Client: The target is an ABM domain-containing protein from Actinomycetes, and the site spans helices, loops and neighbouring strands. The binder is a nanobody, numbered sequentially rather than by an antibody scheme.

Target: MTAIRSHHYRVSPEKFDEFSTRRAAVIDAVRAKHPALTATRLARLEDGSYSDVWVWESAEQMGAALADLPNTPEAFAAMSMADGNVALNGTVLQER

Starting nanobody: EVQLVESGGGLVQAGGSLRLSCVASGIDFSNTAFAWYRQPPGNERDWVATINGDKTNYADSVKGRFTVSRDNAKNTLYLQMNSLEPEDTATYYCWDLLDGIWGQGTLVTVSS

The predicted pose of the binder on its target:
Amino acid sequence: MTAIRSHHYRVSPEKFDEFSTRRAAVIDAVRAKHPALTATRLARLEDGSYSDVWVWESAEQMGAALADLPNTPEAFAAMSMADGNVALNGTVLQER
Amino acid sequence: EVQLVESGGGLVQAGGSLRLSCVASGIDFSNTAFAWYRQPPGNERDWVATINGDKTNYADSVKGRFTVSRDNAKNTLYLQMNSLEPEDTATYYCWDLLDGIWGQGTLVTVSS
Repeated sequence: MTAIRSHHYRVSPEKFDEFSTRRAAVIDAVRAKHPALTATRLARLEDGSYSDVWVWESAEQMGAALADLPNTPEAFAAMSMADGNVALNGTVLQER
Repeated sequence: EVQLVESGGGLVQAGGSLRLSCVASGIDFSNTAFAWYRQPPGNERDWVATINGDKTNYADSVKGRFTVSRDNAKNTLYLQMNSLEPEDTATYYCWDLLDGIWGQGTLVTVSS
């Protein structure tokens, strides 16, 4: 079943362009090793914070990618720019 | 509730040593990976070290001087810092990969 990991965080406005570049590098590095990452969506919310949803083919493949994340230095570089991170895993129940 | 609390920071002379601790609560400590980051005054947060099970990795600037370790029985993460330099002055944070949670930080000041 399709799985998601939903992050909510803040990035200072003057640093967002650099953050966006680092985030793209994370996606590329993760997909190279874990092609089950099918989509990502980064949205700015009305309070200036960000919603970042990553979509995976299954919870098992998502779990494997999360376990491998410490071996992905791009992820740590991107996370250094984000504050107030809250993360939740979920299962897609419906898509219309 | 997941919490990470750092301690062990302080003022130390160059060449000295400190051991930082990070006590975790509300998590499955043995089944997550941890990292240490540091934020020098007026600068961005920089990655320092990662621990996942037995596997550790270090930033080039700290290799050979810093050692990360953990005690699963005490839910505690450690950073042993040796041969400290003024450039190591920063607030040090522990970070939990699965929950994405930061501690409040502990200040290390290295004087010449």

How do they meet?

Consultant: All structures and binding changes here are computed, and none is confirmed by experiment. Target Phe76 lies against the binder's Ala35, Tyr37, Trp47, Thr50 and Trp95, and target Pro70 against its Ala33, Asn52 and Leu97. Binder Glu44 and Arg45 form salt bridges with target Lys15 and Asp83. Each variant is compared with the parent, the best design so far.

Client: Will isoleucine in place of Ala35 let the binder engage the target more strongly?

Consultant: No, about as strongly, by prediction. Either side chain at this framework position touches target Phe76. Binder Trp47 gains target Pro73 while Trp95 loses Phe76, perhaps an even trade. The parent stays.

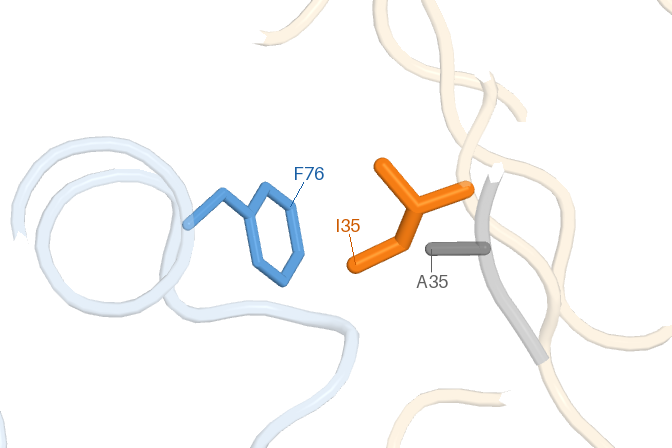
Isoleucine in place of Ala35 near target Phe76, with the old side chain gray, the new one orange and target residues blue. The close-ups each come from a single predicted structure, whose polar contacts are dashed; the text follows the consensus of the predictions, so the two can differ.

Client: Does the variant with lysine in place of Gly100 retain less affinity than the parent?

Consultant: No, its predicted affinity is about the same. This CDR3 glycine only grazes target Asn85. The lysine variant cannot be placed reliably, so contacts offer no explanation, and glycine stays.

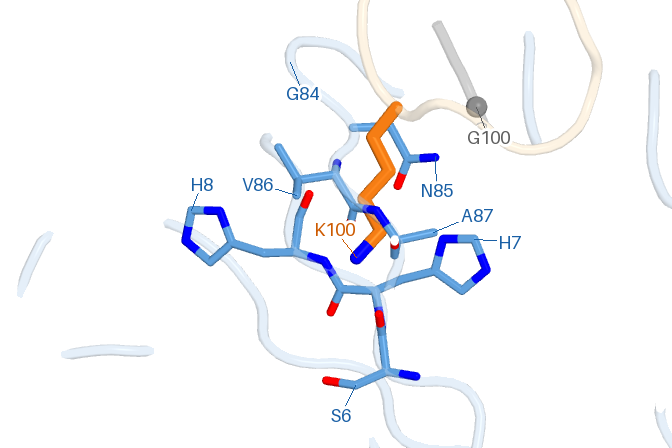
Lysine in place of Gly100, overlaid on the parent's pose near target His7, Asn85 and Ala87.

Client: Does histidine in place of Ala33 make the binder stick better?

Consultant: No, it makes predicted binding worse. The CDR1 alanine rests against target Pro70. The variant has no dependable pose, but a ring may be too bulky there.

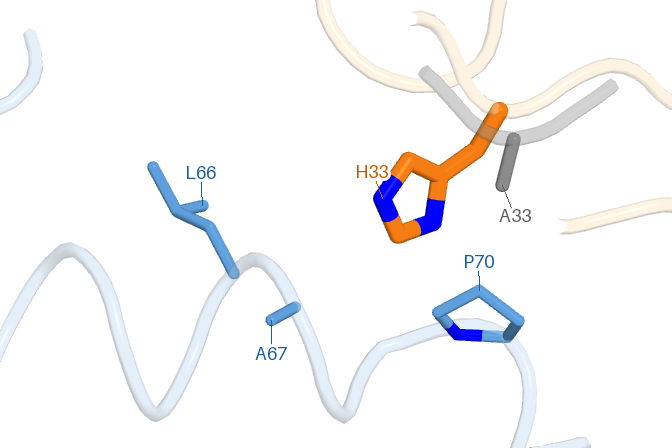
Histidine in place of Ala33 near target Leu66, Ala67 and Pro70.

Client: Is binding diminished with glutamine in place of Thr50, tyrosine in place of Asn57 and lysine in place of Trp95?

Consultant: Yes, modelled binding is diminished. In the parent, CDR2's Thr50 touches target Phe76, Asn57 skims Pro70 and Asn71, and CDR3's Trp95 covers Phe76 and Met79. The new contacts are uncertain. A charge on that hydrophobic patch could be costly, but no mutation can be singled out.

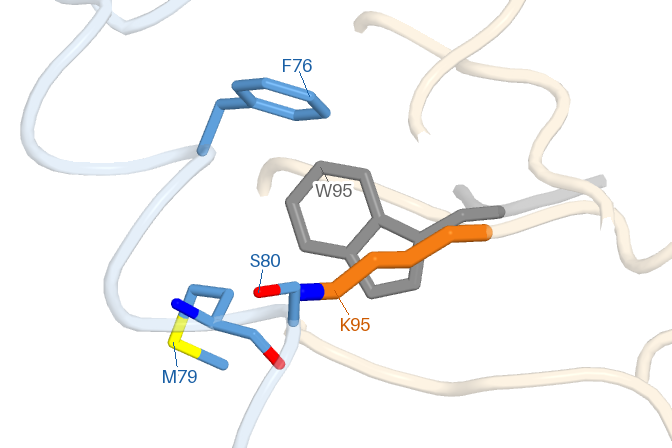
Lysine in place of Trp95 near target Phe76, Met79 and Ser80.

Client: Is binding gained or reduced with glycine in place of Ala33, phenylalanine in place of Leu97 and methionine in place of Leu98?

Consultant: Gained, by a large predicted margin, and this becomes the parent. In CDR3, Phe97 keeps leucine's contacts with target Leu69 and Pro70 and adds Phe76. Met98 preserves the backbone hydrogen bond to target Arg5 and reaches Leu66, while Gly33 eases away from Pro70. Binder Asn52 gains a hydrogen bond to target Asn71, and Trp95 exchanges target Phe76 for Asn85. Fuller hydrophobic coverage may explain the gain, though the mutations share the credit.

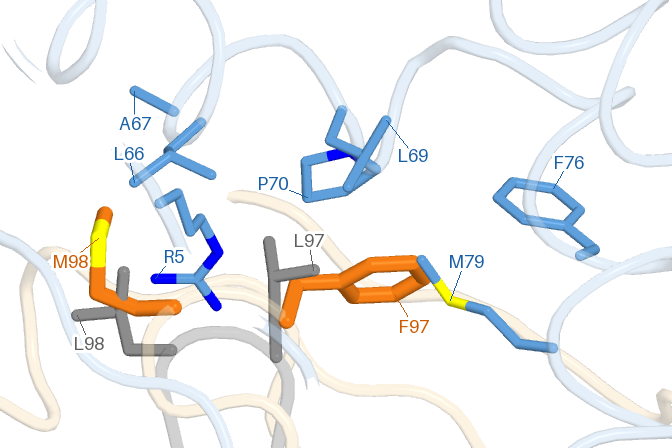
Phenylalanine in place of Leu97 and methionine in place of Leu98 near target Arg5, Leu66, Leu69, Pro70 and Phe76.

Client: Does isoleucine in place of Trp95 reduce binding?

Consultant: Yes, it sharply reduces predicted binding. Tryptophan lies against target Met79 and Asn85, and the variant finds no convincing placement. A short, branched side chain probably cannot span the same surface.

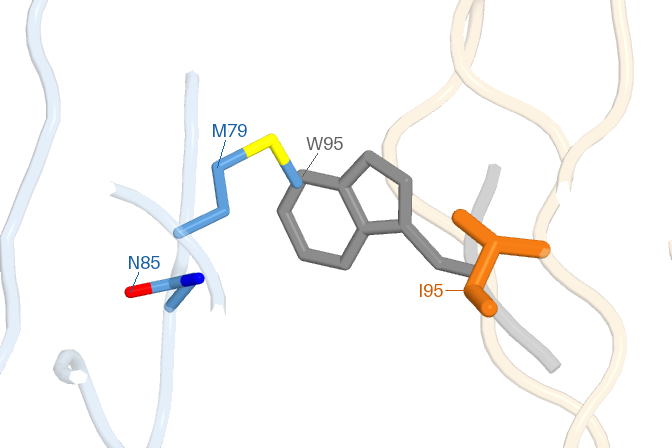
Isoleucine in place of Trp95 near target Met79 and Asn85.

Client: Will tyrosine in place of Phe97 let the binder engage more strongly?

Consultant: No, far less strongly in the prediction, with no reliable pose. Phenylalanine sits among target Leu69, Pro70 and Phe76, where an added hydroxyl might be buried without a hydrogen-bond partner.

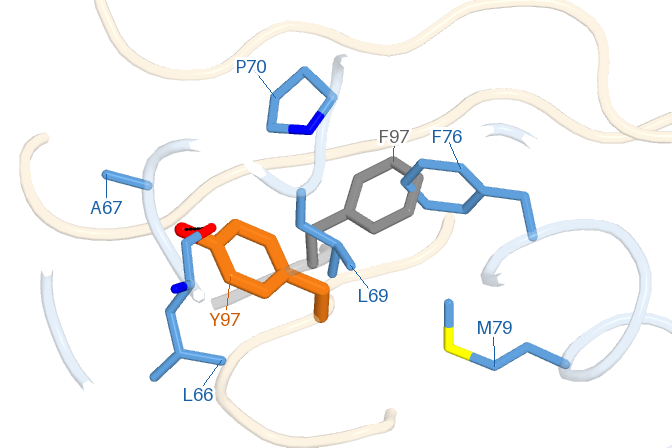
Tyrosine in place of Phe97 near target Leu69, Pro70 and Phe76.

Client: Does the variant with phenylalanine in place of Asn57 retain less affinity?

Consultant: No, it is predicted to hold more, and it becomes the parent. Asparagine makes no lasting contact, whereas the ring meets target Asn71 and Phe76. That added packing seems to outweigh binder Trp95 losing target Asn85.

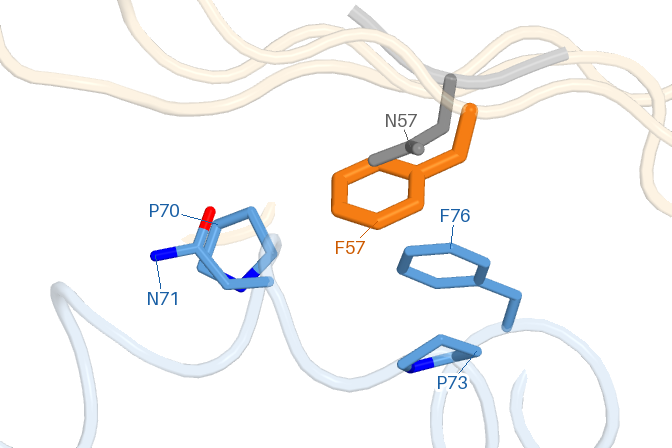
Phenylalanine in place of Asn57 near target Pro70, Asn71, Pro73 and Phe76.

Client: Does tryptophan in place of Phe97 make the binder stick better?

Consultant: No, predicted binding stays roughly level, so phenylalanine remains. The larger ring keeps target Leu69, Pro70 and Phe76 and adds Ala75 and Met79, without evident benefit. This suggests tyrosine's difficulty lies in its hydroxyl more than its size.

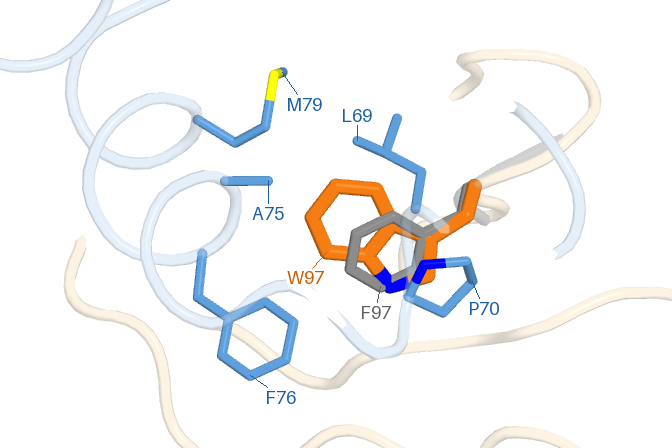
Tryptophan in place of Phe97 near target Leu69, Pro70, Ala75, Phe76 and Met79.

Client: Is binding diminished with aspartate in place of Gly33?

Consultant: Yes, computed binding is greatly diminished. Glycine just brushes target Pro70. The variant's placement is unresolved, but bulk and charge probably both sit badly beside that nonpolar ring.

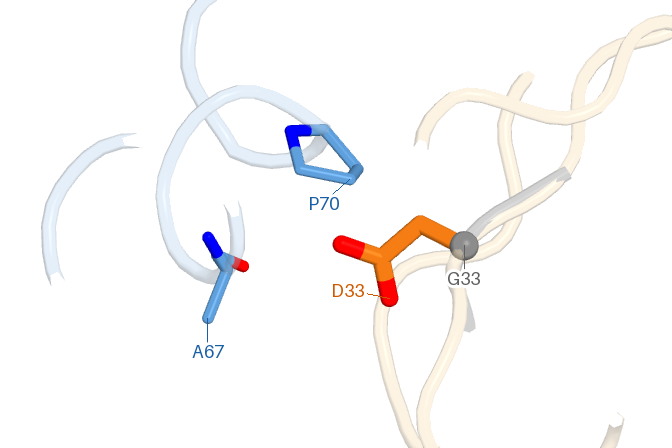
Aspartate in place of Gly33, overlaid on the parent's pose near target Ala67 and Pro70.

Client: Is binding gained or reduced with serine in place of Gly33, serine in place of Asn52 and leucine in place of Asp99?

Consultant: Much reduced, by prediction, and the new contacts are unclear. In the parent, CDR2's Asn52 touches target Pro70 and hydrogen-bonds to Asn71 and the Ala67 backbone, while binder Gly33 and Asp99 make only glancing contact. Serine may be too short for those bonds, though the other mutations could contribute.

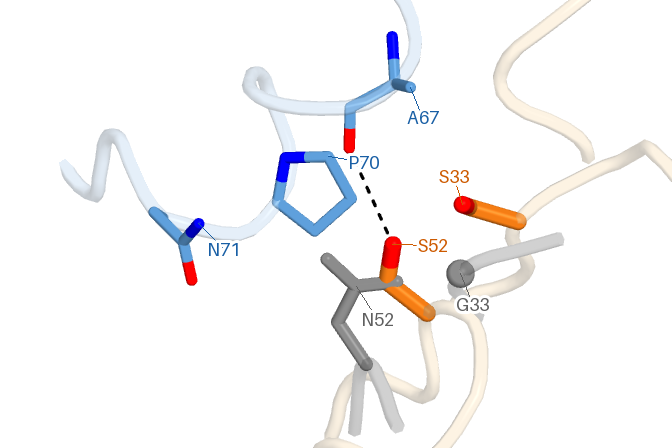
Serine in place of both Asn52 and Gly33 near target Ala67, Pro70 and Asn71.

Client: Does alanine in place of Gly100 reduce binding?

Consultant: No, it greatly increases predicted binding and is carried forward. In this parent, the glycine backbone hydrogen-bonds to target Asn85. Alanine instead rests on target His7, while framework Trp102 gains contact with Met79 and a hydrogen bond to Asn85. Binder Trp95 also regains Asn85. The methyl group may settle CDR3 against the target's strands.

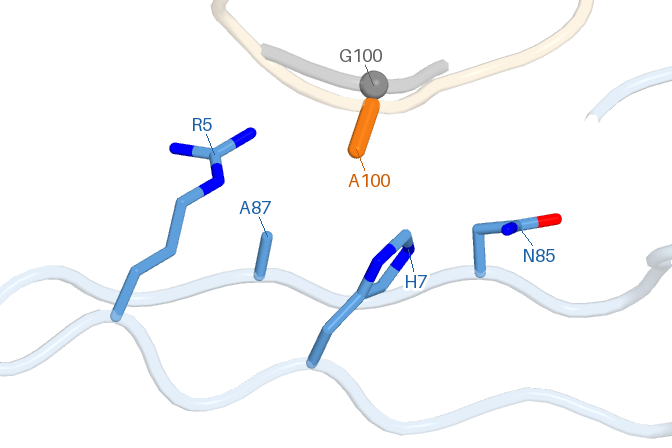
Alanine in place of Gly100 near target Arg5, His7, Asn85 and Ala87.

Client: Will threonine in place of Asp99 let the binder engage more strongly?

Consultant: No, it is expected to engage less strongly. Both residues hardly reach target Arg5 and Ala87, so direct contacts do not explain it. Binder Trp95 loses its packing against target Asn85, as does Trp102 against Met79, suggesting an effect on CDR3's shape.

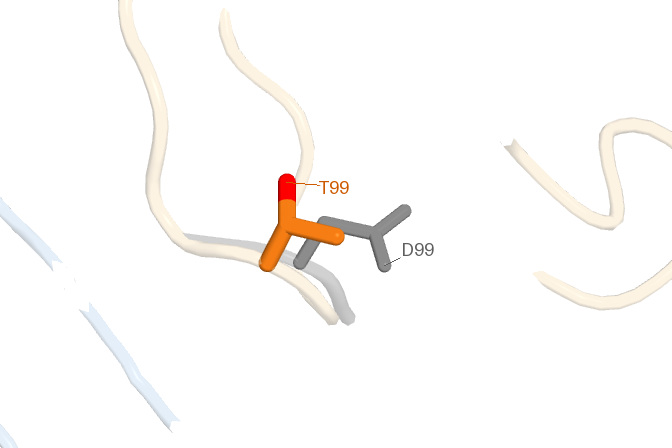
Threonine in place of Asp99, with no target residue near enough to draw.

Client: Does the variant with glycine in place of Asn31, phenylalanine in place of Met98 and glutamine in place of Ala100 retain less affinity?

Consultant: Yes, far less, as modelled. Position 31 in CDR1 has no stable contact either way, and Phe98 keeps methionine's contacts with target Arg5 and Leu66. Gln100 only skims target His7 and its surroundings, and binder Trp102 loses its hydrogen bond to Asn85. That points toward glutamine, without isolating it.

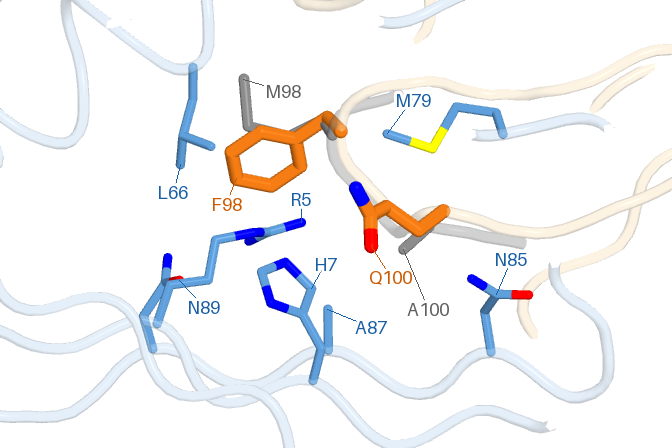
Glutamine in place of Ala100 and phenylalanine in place of Met98 near target Arg5, His7, Leu66 and Asn85.

Client: Do aspartate in place of Gly33, methionine in place of Thr50 and threonine in place of Ala100 make the binder stick better?

Consultant: No, they make predicted binding far worse, leaving no trustworthy pose. The parent's Thr50 fits against target Pro70 and Phe76, and its Ala100 against His7. Larger residues might crowd both spots, but aspartate is already very damaging alone, so the others cannot be judged.

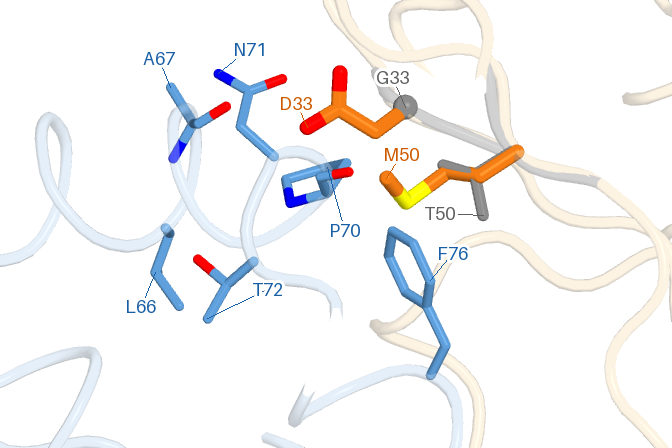
Methionine in place of Thr50 and aspartate in place of Gly33, overlaid on the parent's pose near target Ala67, Pro70 and Phe76.

Client: Is binding diminished with just serine in place of Gly33?

Consultant: Yes, predicted binding is diminished. Serine makes fuller contact with target Pro70 than glycine does, but binder Phe97 loses target Leu69. Even a small side chain here may disturb neighbouring packing.

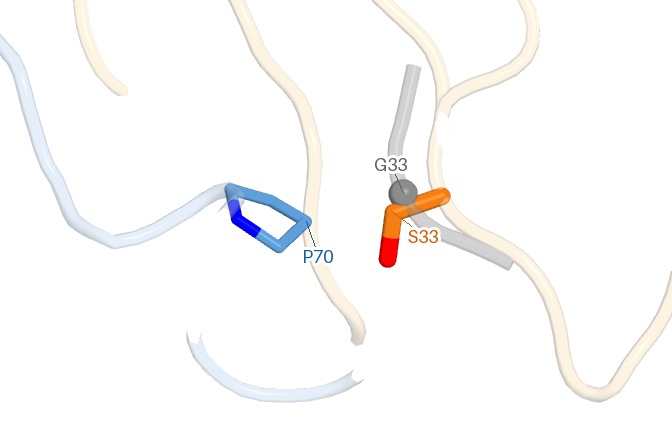
Serine in place of Gly33 near target Pro70.

Client: Which design comes out best overall?

Consultant: The one with glycine in place of Ala33, phenylalanine in place of both Asn57 and Leu97, methionine in place of Leu98 and alanine in place of Gly100. It is predicted to bind far better than the start, with a confidently modelled interface.

Its sequence: EVQLVESGGGLVQAGGSLRLSCVASGIDFSNTGFAWYRQPPGNERDWVATINGDKTFYADSVKGRFTVSRDNAKNTLYLQMNSLEPEDTATYYCWDFMDAIWGQGTLVTVSS

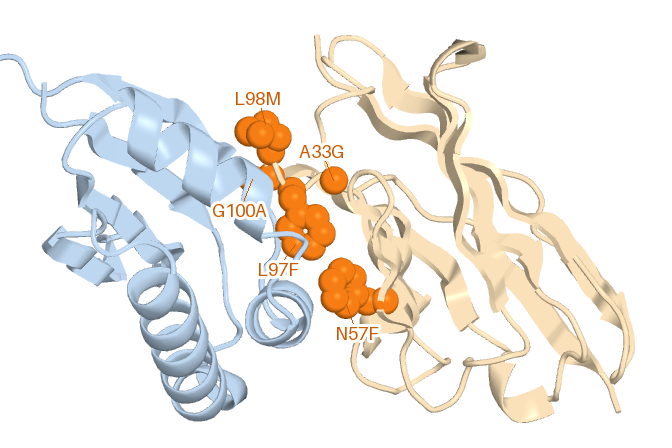
The final complex, with the target pale blue, the binder pale orange and side chains that differ from the start as orange spheres.

Client: What does this target want from a binder?

Consultant: The predictions favor hydrophobic, largely aromatic cover over target Leu66, Leu69, Pro70, Phe76 and Met79. The binder supplies it through Tyr37, Trp47, Phe57, Trp95, Met98, Trp102 and either phenylalanine or tryptophan at 97. Around these lie Asn52's hydrogen bonds, CDR3 backbone bonds to target Arg5, and salt bridges from binder Glu44 and Arg45.

They also favor small binder residues at 33 and 100, glycine and alanine respectively, and aspartate over threonine at 99. They argue against adding bulk or charge at 33, giving up the broad ring at 95, or placing a tyrosine hydroxyl at 97.